# Mutating an antibody Fv against Fe2+ transport system protein A

The target is Fe2+ transport system protein A from Bacillota: MKDKYISLNNLPIGKKARVKLLTSEGTTRRRMLDLGLISDTVIEALQKSPSGDPVAYYIRGAVIALRSEEAAKILVEAL

The starting binder is an antibody Fv: VH: QVQLVQSGAEVKKPGASVKVSCKASGYTFTHHGMHWVRQAPGQGLEWMGYIRLHKGKTKYAQNFQDRVTMTRDTSISTAYMELSRLRSDDTAVYYCARDDPPQGDPGMDYWGQGTTVTVSS VL: DIVMSQSPSSLSASVGDRVTITCKSSQSVYDDTYEKNWLAWYQQKPGKSPKLLIYWASNLQSGVPDRFSGSGSGTDFTLTISSLQPEDFATYYCQQDYDDDTFGQGTKLEIK

Structure prediction before any mutation:
Amino acid sequence: MKDKYISLNNLPIGKKARVKLLTSEGTTRRRMLDLGLISDTVIEALQKSPSGDPVAYYIRGAVIALRSEEAAKILVEAL
Amino acid sequence: QVQLVQSGAEVKKPGASVKVSCKASGYTFTHHGMHWVRQAPGQGLEWMGYIRLHKGKTKYAQNFQDRVTMTRDTSISTAYMELSRLRSDDTAVYYCARDDPPQGDPGMDYWGQGTTVTVSS
Amino acid sequence: DIVMSQSPSSLSASVGDRVTITCKSSQSVYDDTYEKNWLAWYQQKPGKSPKLLIYWASNLQSGVPDRFSGSGSGTDFTLTISSLQPEDFATYYCQQDYDDDTFGQGTKLEIK
């Protein structure tokens, strides 16, 4: 397996990953950190919406919907 | 506007070392990794290794493991590849190439212009 | 190391032809975790740096003409140019990123 990060939007439904890096900036970055997307936080991809976007993720005890463009700014390492 | 600008051509004698630089601009340097790839005259591409720029973690191709060192200086957005104990079959063009972790994609989306290293007696 | 074998080593074709280049890996580059193949294709013109064409085996890189397409899974992959243009004269490389990146040996495409 490659020792590289991928963006969260590429994580298949039902898989878990660890947060490694946020590439968002400004207020978006601060919001993501406030949601608990800090280094090594475990995220699980739960379910796509009927249209396929956004996707629901389990993050630190909460279910958060993220659009693909938002999830793309969260680099993860799959578990 | 993404640019990778490499240091100039080098001529070295066998047994010497070479250190090639790759200065990045137009993006957030530490959000990506950097690969080093070489190409001997008339030959194909050969992967040498990569460095994950935010933490400096490296992975080297097996046949370069004992001779290559990849580093970076985040304050000037520059990656380095040093190859030691040079021999004539190290004559090649050396490229830096950006890994694109924000897209999570395999592939090297931007390449430096190449640095020619000639090893001769 | 995963060995990448390209076929053919070289070919000549006419403008407008459909061209296929194959790439075979010595072991699967399919990643169950991401449900994707760690496979990319590059174009390199003489004296120039390589240019990324295709990632994830079949995804077209931004700015690449749609006459280029990629297909395959596991160990067998194909790059297709649907209608060859004069500017497509180049050497083409596949590359796996599953375990220690390796490149195919290249396929030189010459236009008749």

The site takes in the target's N-terminal loop (Met1 and Asp3 to Ser7), Asn10 to Pro12, Lys15, Lys16, Lys20 to Thr23, and the C-terminal residues Ala72, Leu75, Val76 and Ala78. Binder residues carry H: or L: for the heavy or light chain, while target residues have no prefix. Numbering is sequential along each chain.

All structures and binding effects here are model predictions, and experiments might show otherwise. Each candidate is made from the best design so far, called the template, and compared with it. The first template is the starting Fv, which cannot be placed reliably on the target.

1. H:His35Gln is likely a wash for predicted binding. Glutamine replaces a ring in CDR-H1 with a flexible amide that can also form hydrogen bonds. Neither version settles into a definite position on the target, and the template stays.

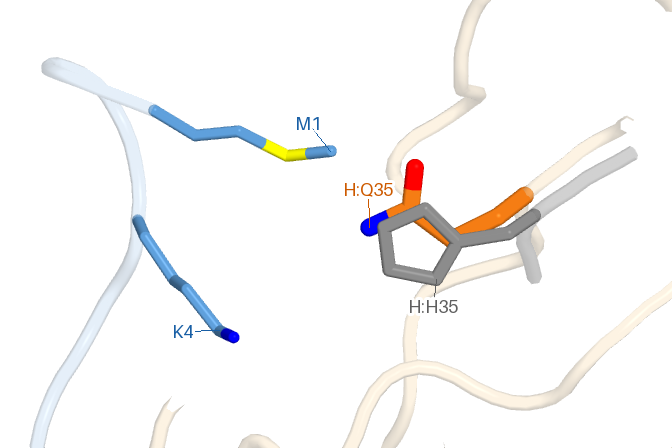
H:His35Gln is shown with Met1 and Lys4, with the old side chain in gray, the new one in orange and target residues in blue. These views use one predicted model apiece and draw its polar contacts as dashes; the text goes by what most predictions agree on, which may be fewer bonds.

2. H:Tyr50Asp + L:Tyr34Ile is a predicted regression from the template. CDR-H2 trades an aromatic ring for a small acid, and CDR-L1 trades one for a branched hydrocarbon. With the docking uncertain before and after, no contact explains the loss.

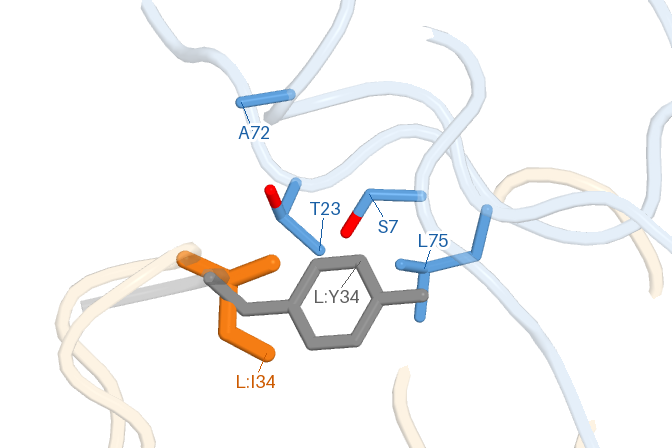
L:Tyr34Ile is shown with Ser7, Thr23, Ala72 and Leu75, the old binder laid onto the new pose.

3. H:Tyr50Asp + L:Trp38Asn reads as a probable loss in computed affinity. Again two aromatic side chains go, and the binding mode remains unresolved. Suspicion falls on the aspartate shared with candidate 2, although it is not tested alone.

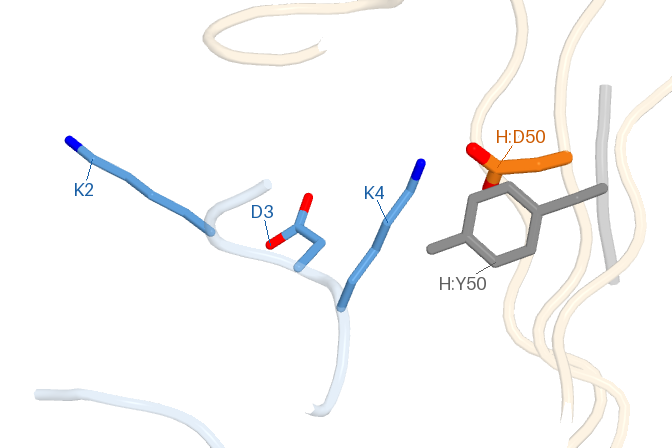
H:Tyr50Asp is shown with Lys2, Asp3 and Lys4.

4. Next to the template, the L:Thr33Ile + L:Glu35Phe candidate is predicted to bind worse. Both mutations make CDR-L1 more hydrophobic, yet the Fv still finds no clear orientation. Adding nonpolar surface at these positions is apparently not enough to create an interface.

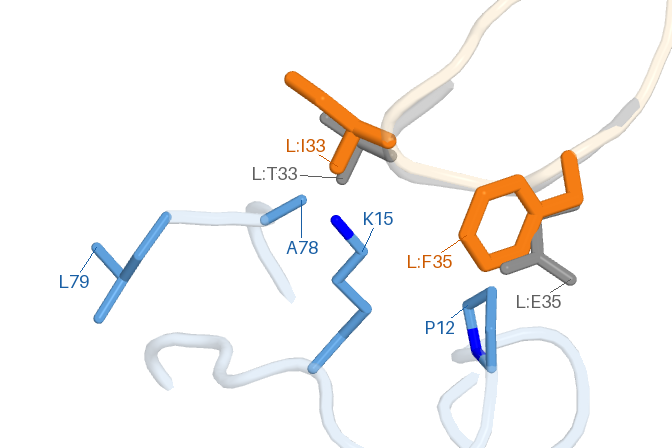
L:Thr33Ile + L:Glu35Phe is shown with Pro12, Lys15, Ala78 and Leu79.

5. As modelled, H:Gly104Ala + L:Asp97Leu is a non-event for binding. Alanine restricts the CDR-H3 backbone, and leucine removes a charge from CDR-L3. There are no dependable contacts to compare, and neither mutation is kept.

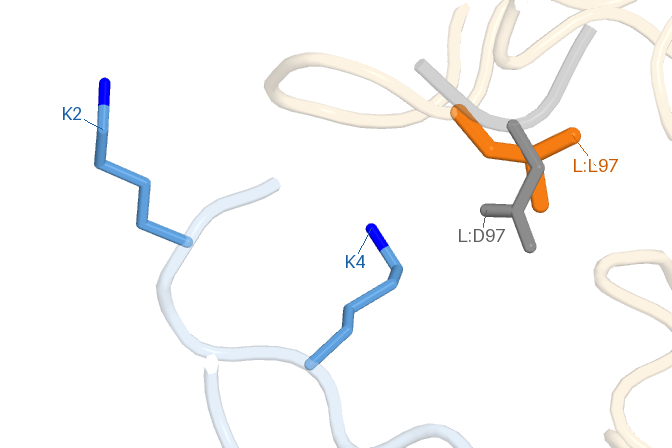
L:Asp97Leu is shown with Lys2 and Lys4.

6. Under H:Arg52Lys, interaction with the target is expected to be essentially unaffected. This CDR-H2 position keeps its positive charge, and the lysine is modelled with a hydrogen bond to the backbone of Asp3, whereas the arginine's contacts were uncertain. That bond brings no evident advantage, so the template retains arginine.

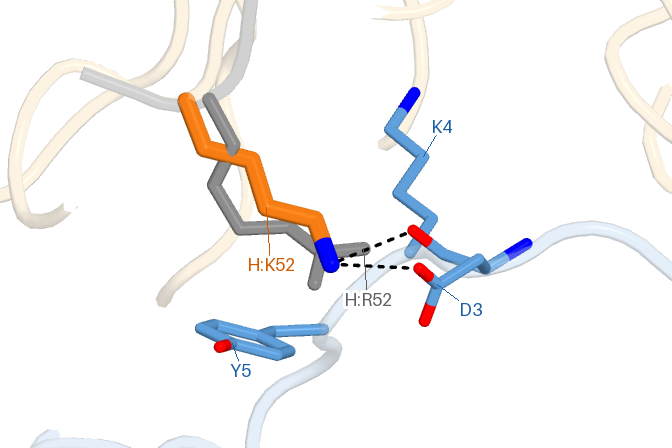
H:Arg52Lys is shown with Asp3, Lys4 and Tyr5.

7. H:Tyr50Phe + H:Asp105Asn is likely an improvement in predicted binding. The Fv now takes up a defined position, with H:Phe50 against Lys4, whose methylene chain offers a ring some nonpolar surface. H:Asn105, in CDR-H3, makes no lasting contact with the target. Losing the hydroxyl may help directly, or losing the charge indirectly, but this pair cannot separate the two. The candidate becomes the template.

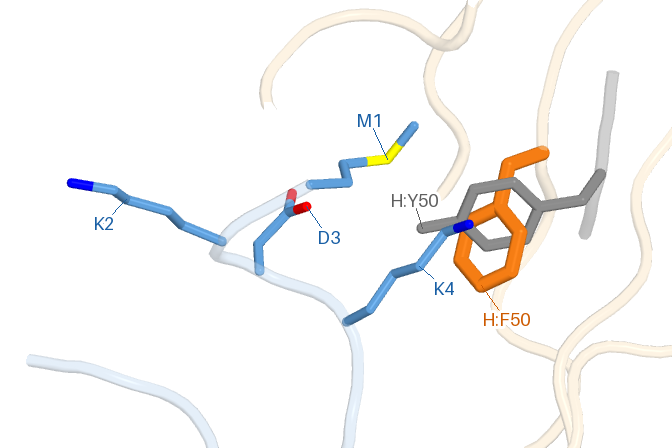
H:Tyr50Phe is shown with Met1, Lys2, Asp3 and Lys4.

8. H:Phe50Leu + L:Glu35Gln marks a computed step back from the template. The phenylalanine ring had rested on Lys4, while L:Glu35 lay against Pro12 and Lys15 and formed a salt bridge with the latter. Leucine lacks the flat face and glutamine the charge. Either loss could explain why the complex is no longer well defined.

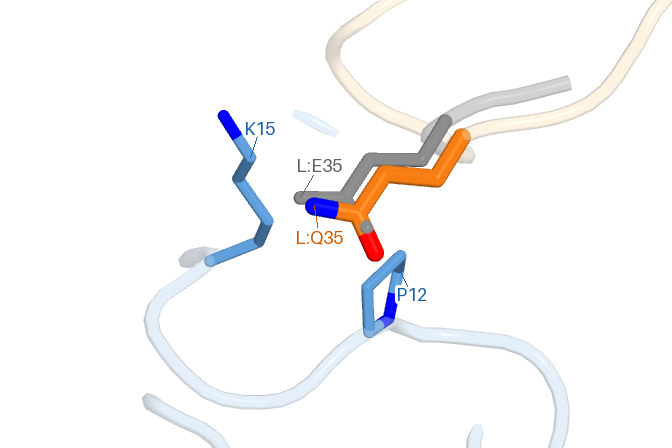
L:Glu35Gln is shown with Pro12 and Lys15.

9. The prediction for H:Pro101Gln is a probable loss in affinity. This CDR-H3 proline fits against Tyr5 and Leu75, and with glutamine the placement of the Fv becomes doubtful. Proline plausibly does two jobs, presenting a compact nonpolar surface and holding the loop in shape. A flexible polar side chain is poorly suited to both.

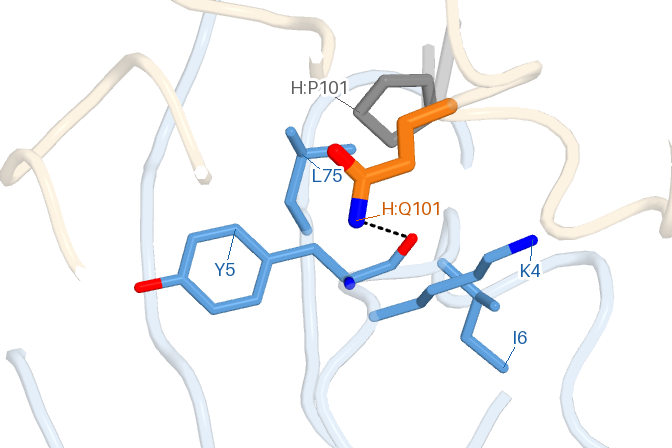
H:Pro101Gln is shown with Lys4, Tyr5, Ile6 and Leu75.

10. Compared with the template, the H:Phe50Ser candidate is expected to bind less well. Serine gives up the packing on Lys4 and finds no stable partner. Elsewhere L:Tyr98 comes to lie against Met1, without making up the difference. Position 50 seems to need more than a small polar side chain.

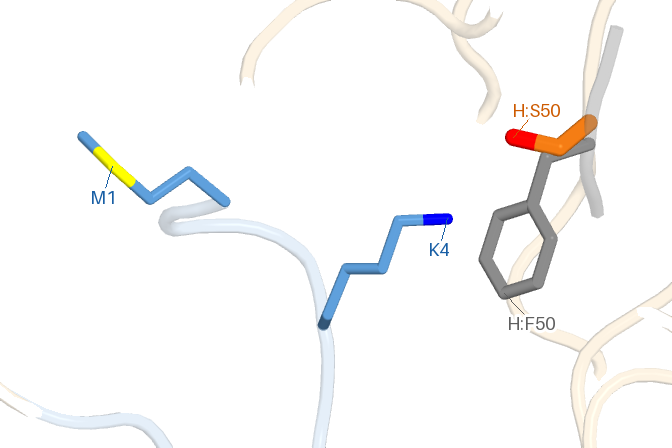
H:Phe50Ser is shown with Met1 and Lys4.

11. In the model, L:Tyr34Val + L:Asp100Val is a large loss for binding. The tyrosine had contacted Ile6 and Ala78 and hydrogen-bonded to the Ala78 backbone, while L:Asp100 in CDR-L3 only grazed Met1. With two valines, no reliable docking remains. The tyrosine's fuller role makes its removal the likelier cause, though the pair does not prove it.

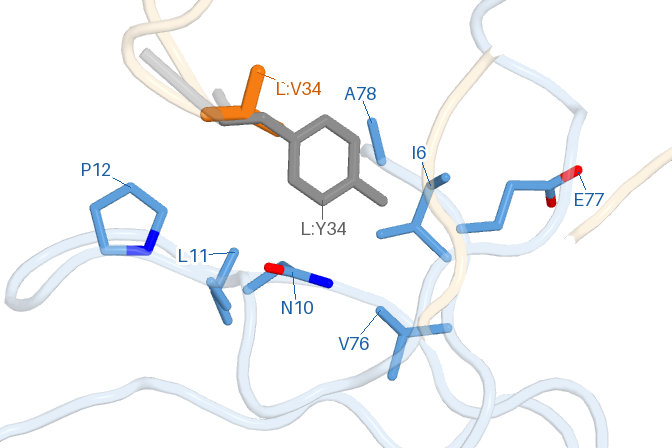
L:Tyr34Val is laid onto the earlier design's pose, with Ile6, Asn10 to Pro12 and Val76 to Ala78.

12. With L:Asp31Ser + L:Asp101Leu, the interaction is predicted to be disfavoured. L:Asp31 in CDR-L1 had no consistent target contact, but L:Asp101 in CDR-L3 formed a salt bridge with Lys4. Leucine cannot replace that pairing, which may be why the candidate's orientation becomes uncertain. An indirect effect of the serine is also possible.

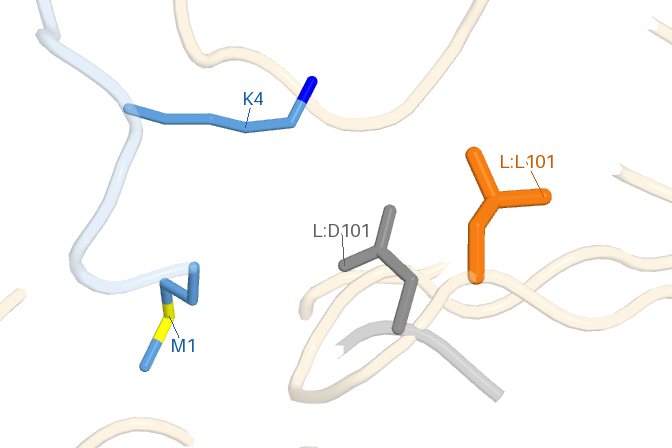
L:Asp101Leu is shown with Met1 and Lys4.

13. L:Tyr34Arg is likely a major setback for modelled binding. The ring that met Ile6 and Ala78 is gone, along with the hydroxyl that reached the target backbone, and the Fv loses its defined position. This single mutation shows that position 34 matters in its own right. Arginine is long, but its charge probably suits this largely nonpolar patch poorly.

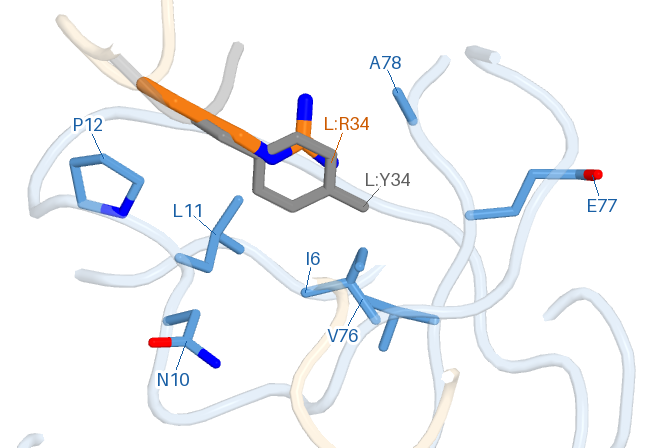
L:Tyr34Arg is laid onto the earlier design's pose, with Ile6, Asn10 to Pro12 and Val76 to Ala78.

14. L:Asp32Asn + L:Tyr98Val is a predicted improvement on the template. Position 32 in CDR-L1 keeps its backbone hydrogen bond to Lys15. In CDR-L3, the backbone at position 98 switches its hydrogen bond from the Met1 backbone to Lys4.

The surroundings adjust too. The H:Pro102 backbone gains a hydrogen bond to Ser7, L:Tyr34 gains one to the Lys4 backbone, and L:Trp56 meets Asn10. Lost are the bonds from H:Arg52 to the Asp3 backbone and from H:His54 to Tyr5, and the packing of L:Trp38 on Ile6. The benefit may lie in this overall resettling, and neither mutation can claim it alone. Both enter the template.

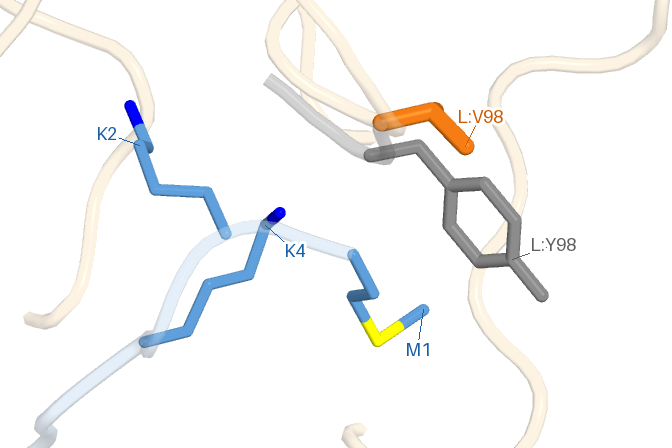
L:Tyr98Val is shown with Met1, Lys2 and Lys4.

15. The reversion H:Phe50Tyr reads as a probable drop in computed affinity. In the current template the phenylalanine lies against Lys2. Tyrosine contacts Lys4 instead, and H:Arg52 recovers its bond to the Asp3 backbone. These contacts do not explain the loss, but the comparison isolates the hydroxyl as unfavourable in this background.

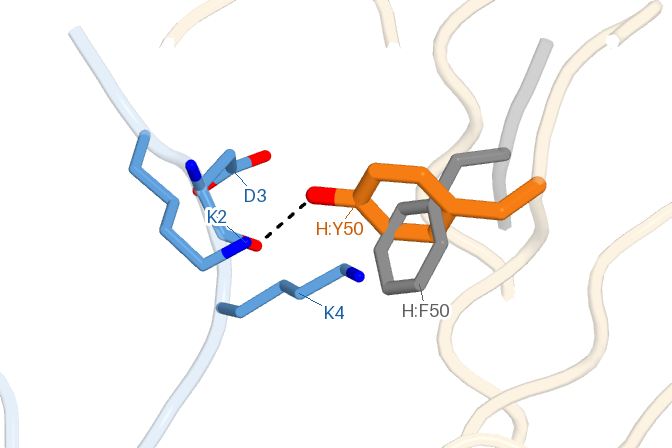
H:Phe50Tyr is shown with Lys2, Asp3 and Lys4.

16. Beside the template, the H:Arg52Val candidate is predicted to bind more weakly. Valine touches Tyr5, as arginine did. H:Trp47 gains packing on Met1, H:Phe50 on Lys4, and H:His54 hydrogen-bonds to Tyr5. However, the bonds from H:Pro102 to Ser7 and from L:Tyr34 to Ala78 disappear. A mutation can thus preserve its local contact while disturbing distant ones, which may be the cost here.

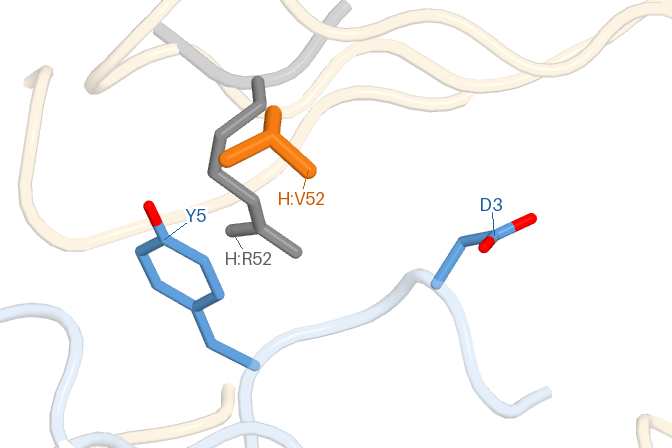
H:Arg52Val is shown with Asp3 and Tyr5.

17. As computed, H:Lys55Glu + L:Tyr34Thr is a loss for binding. H:Lys55 in CDR-H2 sat near Lys20, but the Fv shifts and the glutamate ends up near Glu77, exchanging one like-charge pairing for another. L:Thr34 lies on Thr23 and Leu75, giving up the tyrosine's packing on Ile6 and Ala78 and its bonds to the Lys4 and Ala78 backbones. H:Phe50 gains contact with Lys4, but H:Pro101 loses Tyr5 and its main-chain bond with Ser7, and L:Thr33 leaves Ala78. Threonine may be too small to anchor the loop, although the charge reversal could contribute.

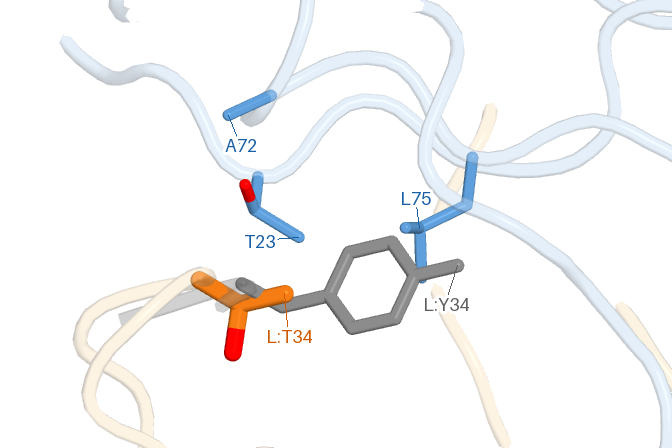
L:Tyr34Thr is shown with Thr23, Ala72 and Leu75, the old binder laid onto the new pose.

18. Under L:Tyr34Trp, interaction with the target is expected to be strongly favoured. Tyrosine had touched Ile6 and Ala78 and bonded to the Lys4 and Ala78 backbones. Tryptophan instead spreads across Ile6, Asn10, Leu11 and Val76, while L:Trp38 and L:Trp56 also close on Ile6. The backbone bonds from H:Pro101 and H:Pro102 to Ser7 are lost. The broader indole ring presumably buries enough nonpolar surface to outweigh the missing hydrogen bonds, and the mutation is kept.

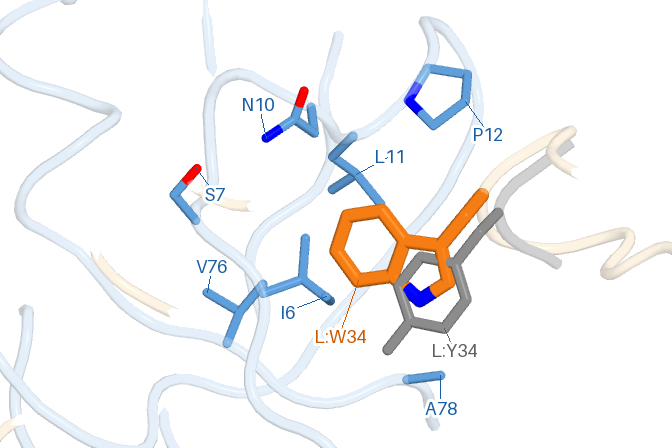
L:Tyr34Trp is shown with Ile6, Ser7, Asn10, Leu11, Pro12, Val76 and Ala78.

The best design overall is candidate 18: VH: QVQLVQSGAEVKKPGASVKVSCKASGYTFTHHGMHWVRQAPGQGLEWMGFIRLHKGKTKYAQNFQDRVTMTRDTSISTAYMELSRLRSDDTAVYYCARDDPPQGNPGMDYWGQGTTVTVSS VL: DIVMSQSPSSLSASVGDRVTITCKSSQSVYDNTWEKNWLAWYQQKPGKSPKLLIYWASNLQSGVPDRFSGSGSGTDFTLTISSLQPEDFATYYCQQDVDDDTFGQGTKLEIK

It carries H:Tyr50Phe + H:Asp105Asn + L:Asp32Asn + L:Tyr34Trp + L:Tyr98Val. It is predicted to bind far better than the starting Fv, through a confidently modelled interface.

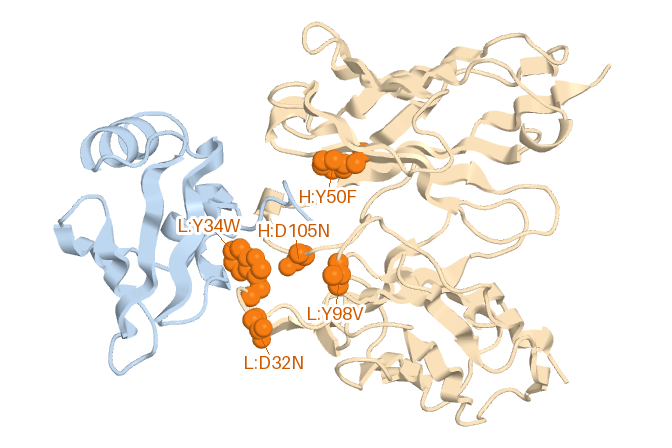
The whole final complex is shown with the target in pale blue, the binder in pale orange and side chains that differ from the start as orange spheres.

For this target, the predictions favour an aromatic cluster around Ile6, made of L:Trp34, L:Trp38 and L:Trp56, with L:Trp34 also reaching Leu11 and Val76. They favour proline at H:101 against Tyr5 and Leu75, and a long basic side chain at H:52, where arginine contacts Tyr5 and bonds to the Asp3 backbone. At H:50 they prefer phenylalanine to tyrosine or serine, even though it is not among the final interface's clear contacts.

The target's lysines take polar partners in the final model. H:Asp99 and L:Asp97 form salt bridges with Lys4, while Lys15 meets L:Glu35 and the backbone of L:Asn32. Keeping acids near these lysines looks prudent, although no single mutation tests the point.

The predictions disfavour arginine at L:34 and, less certainly because they come only in pairs, isoleucine, valine and threonine there. They also argue against giving up the rings at H:50 and H:101 for polar side chains, or shortening H:52 to valine.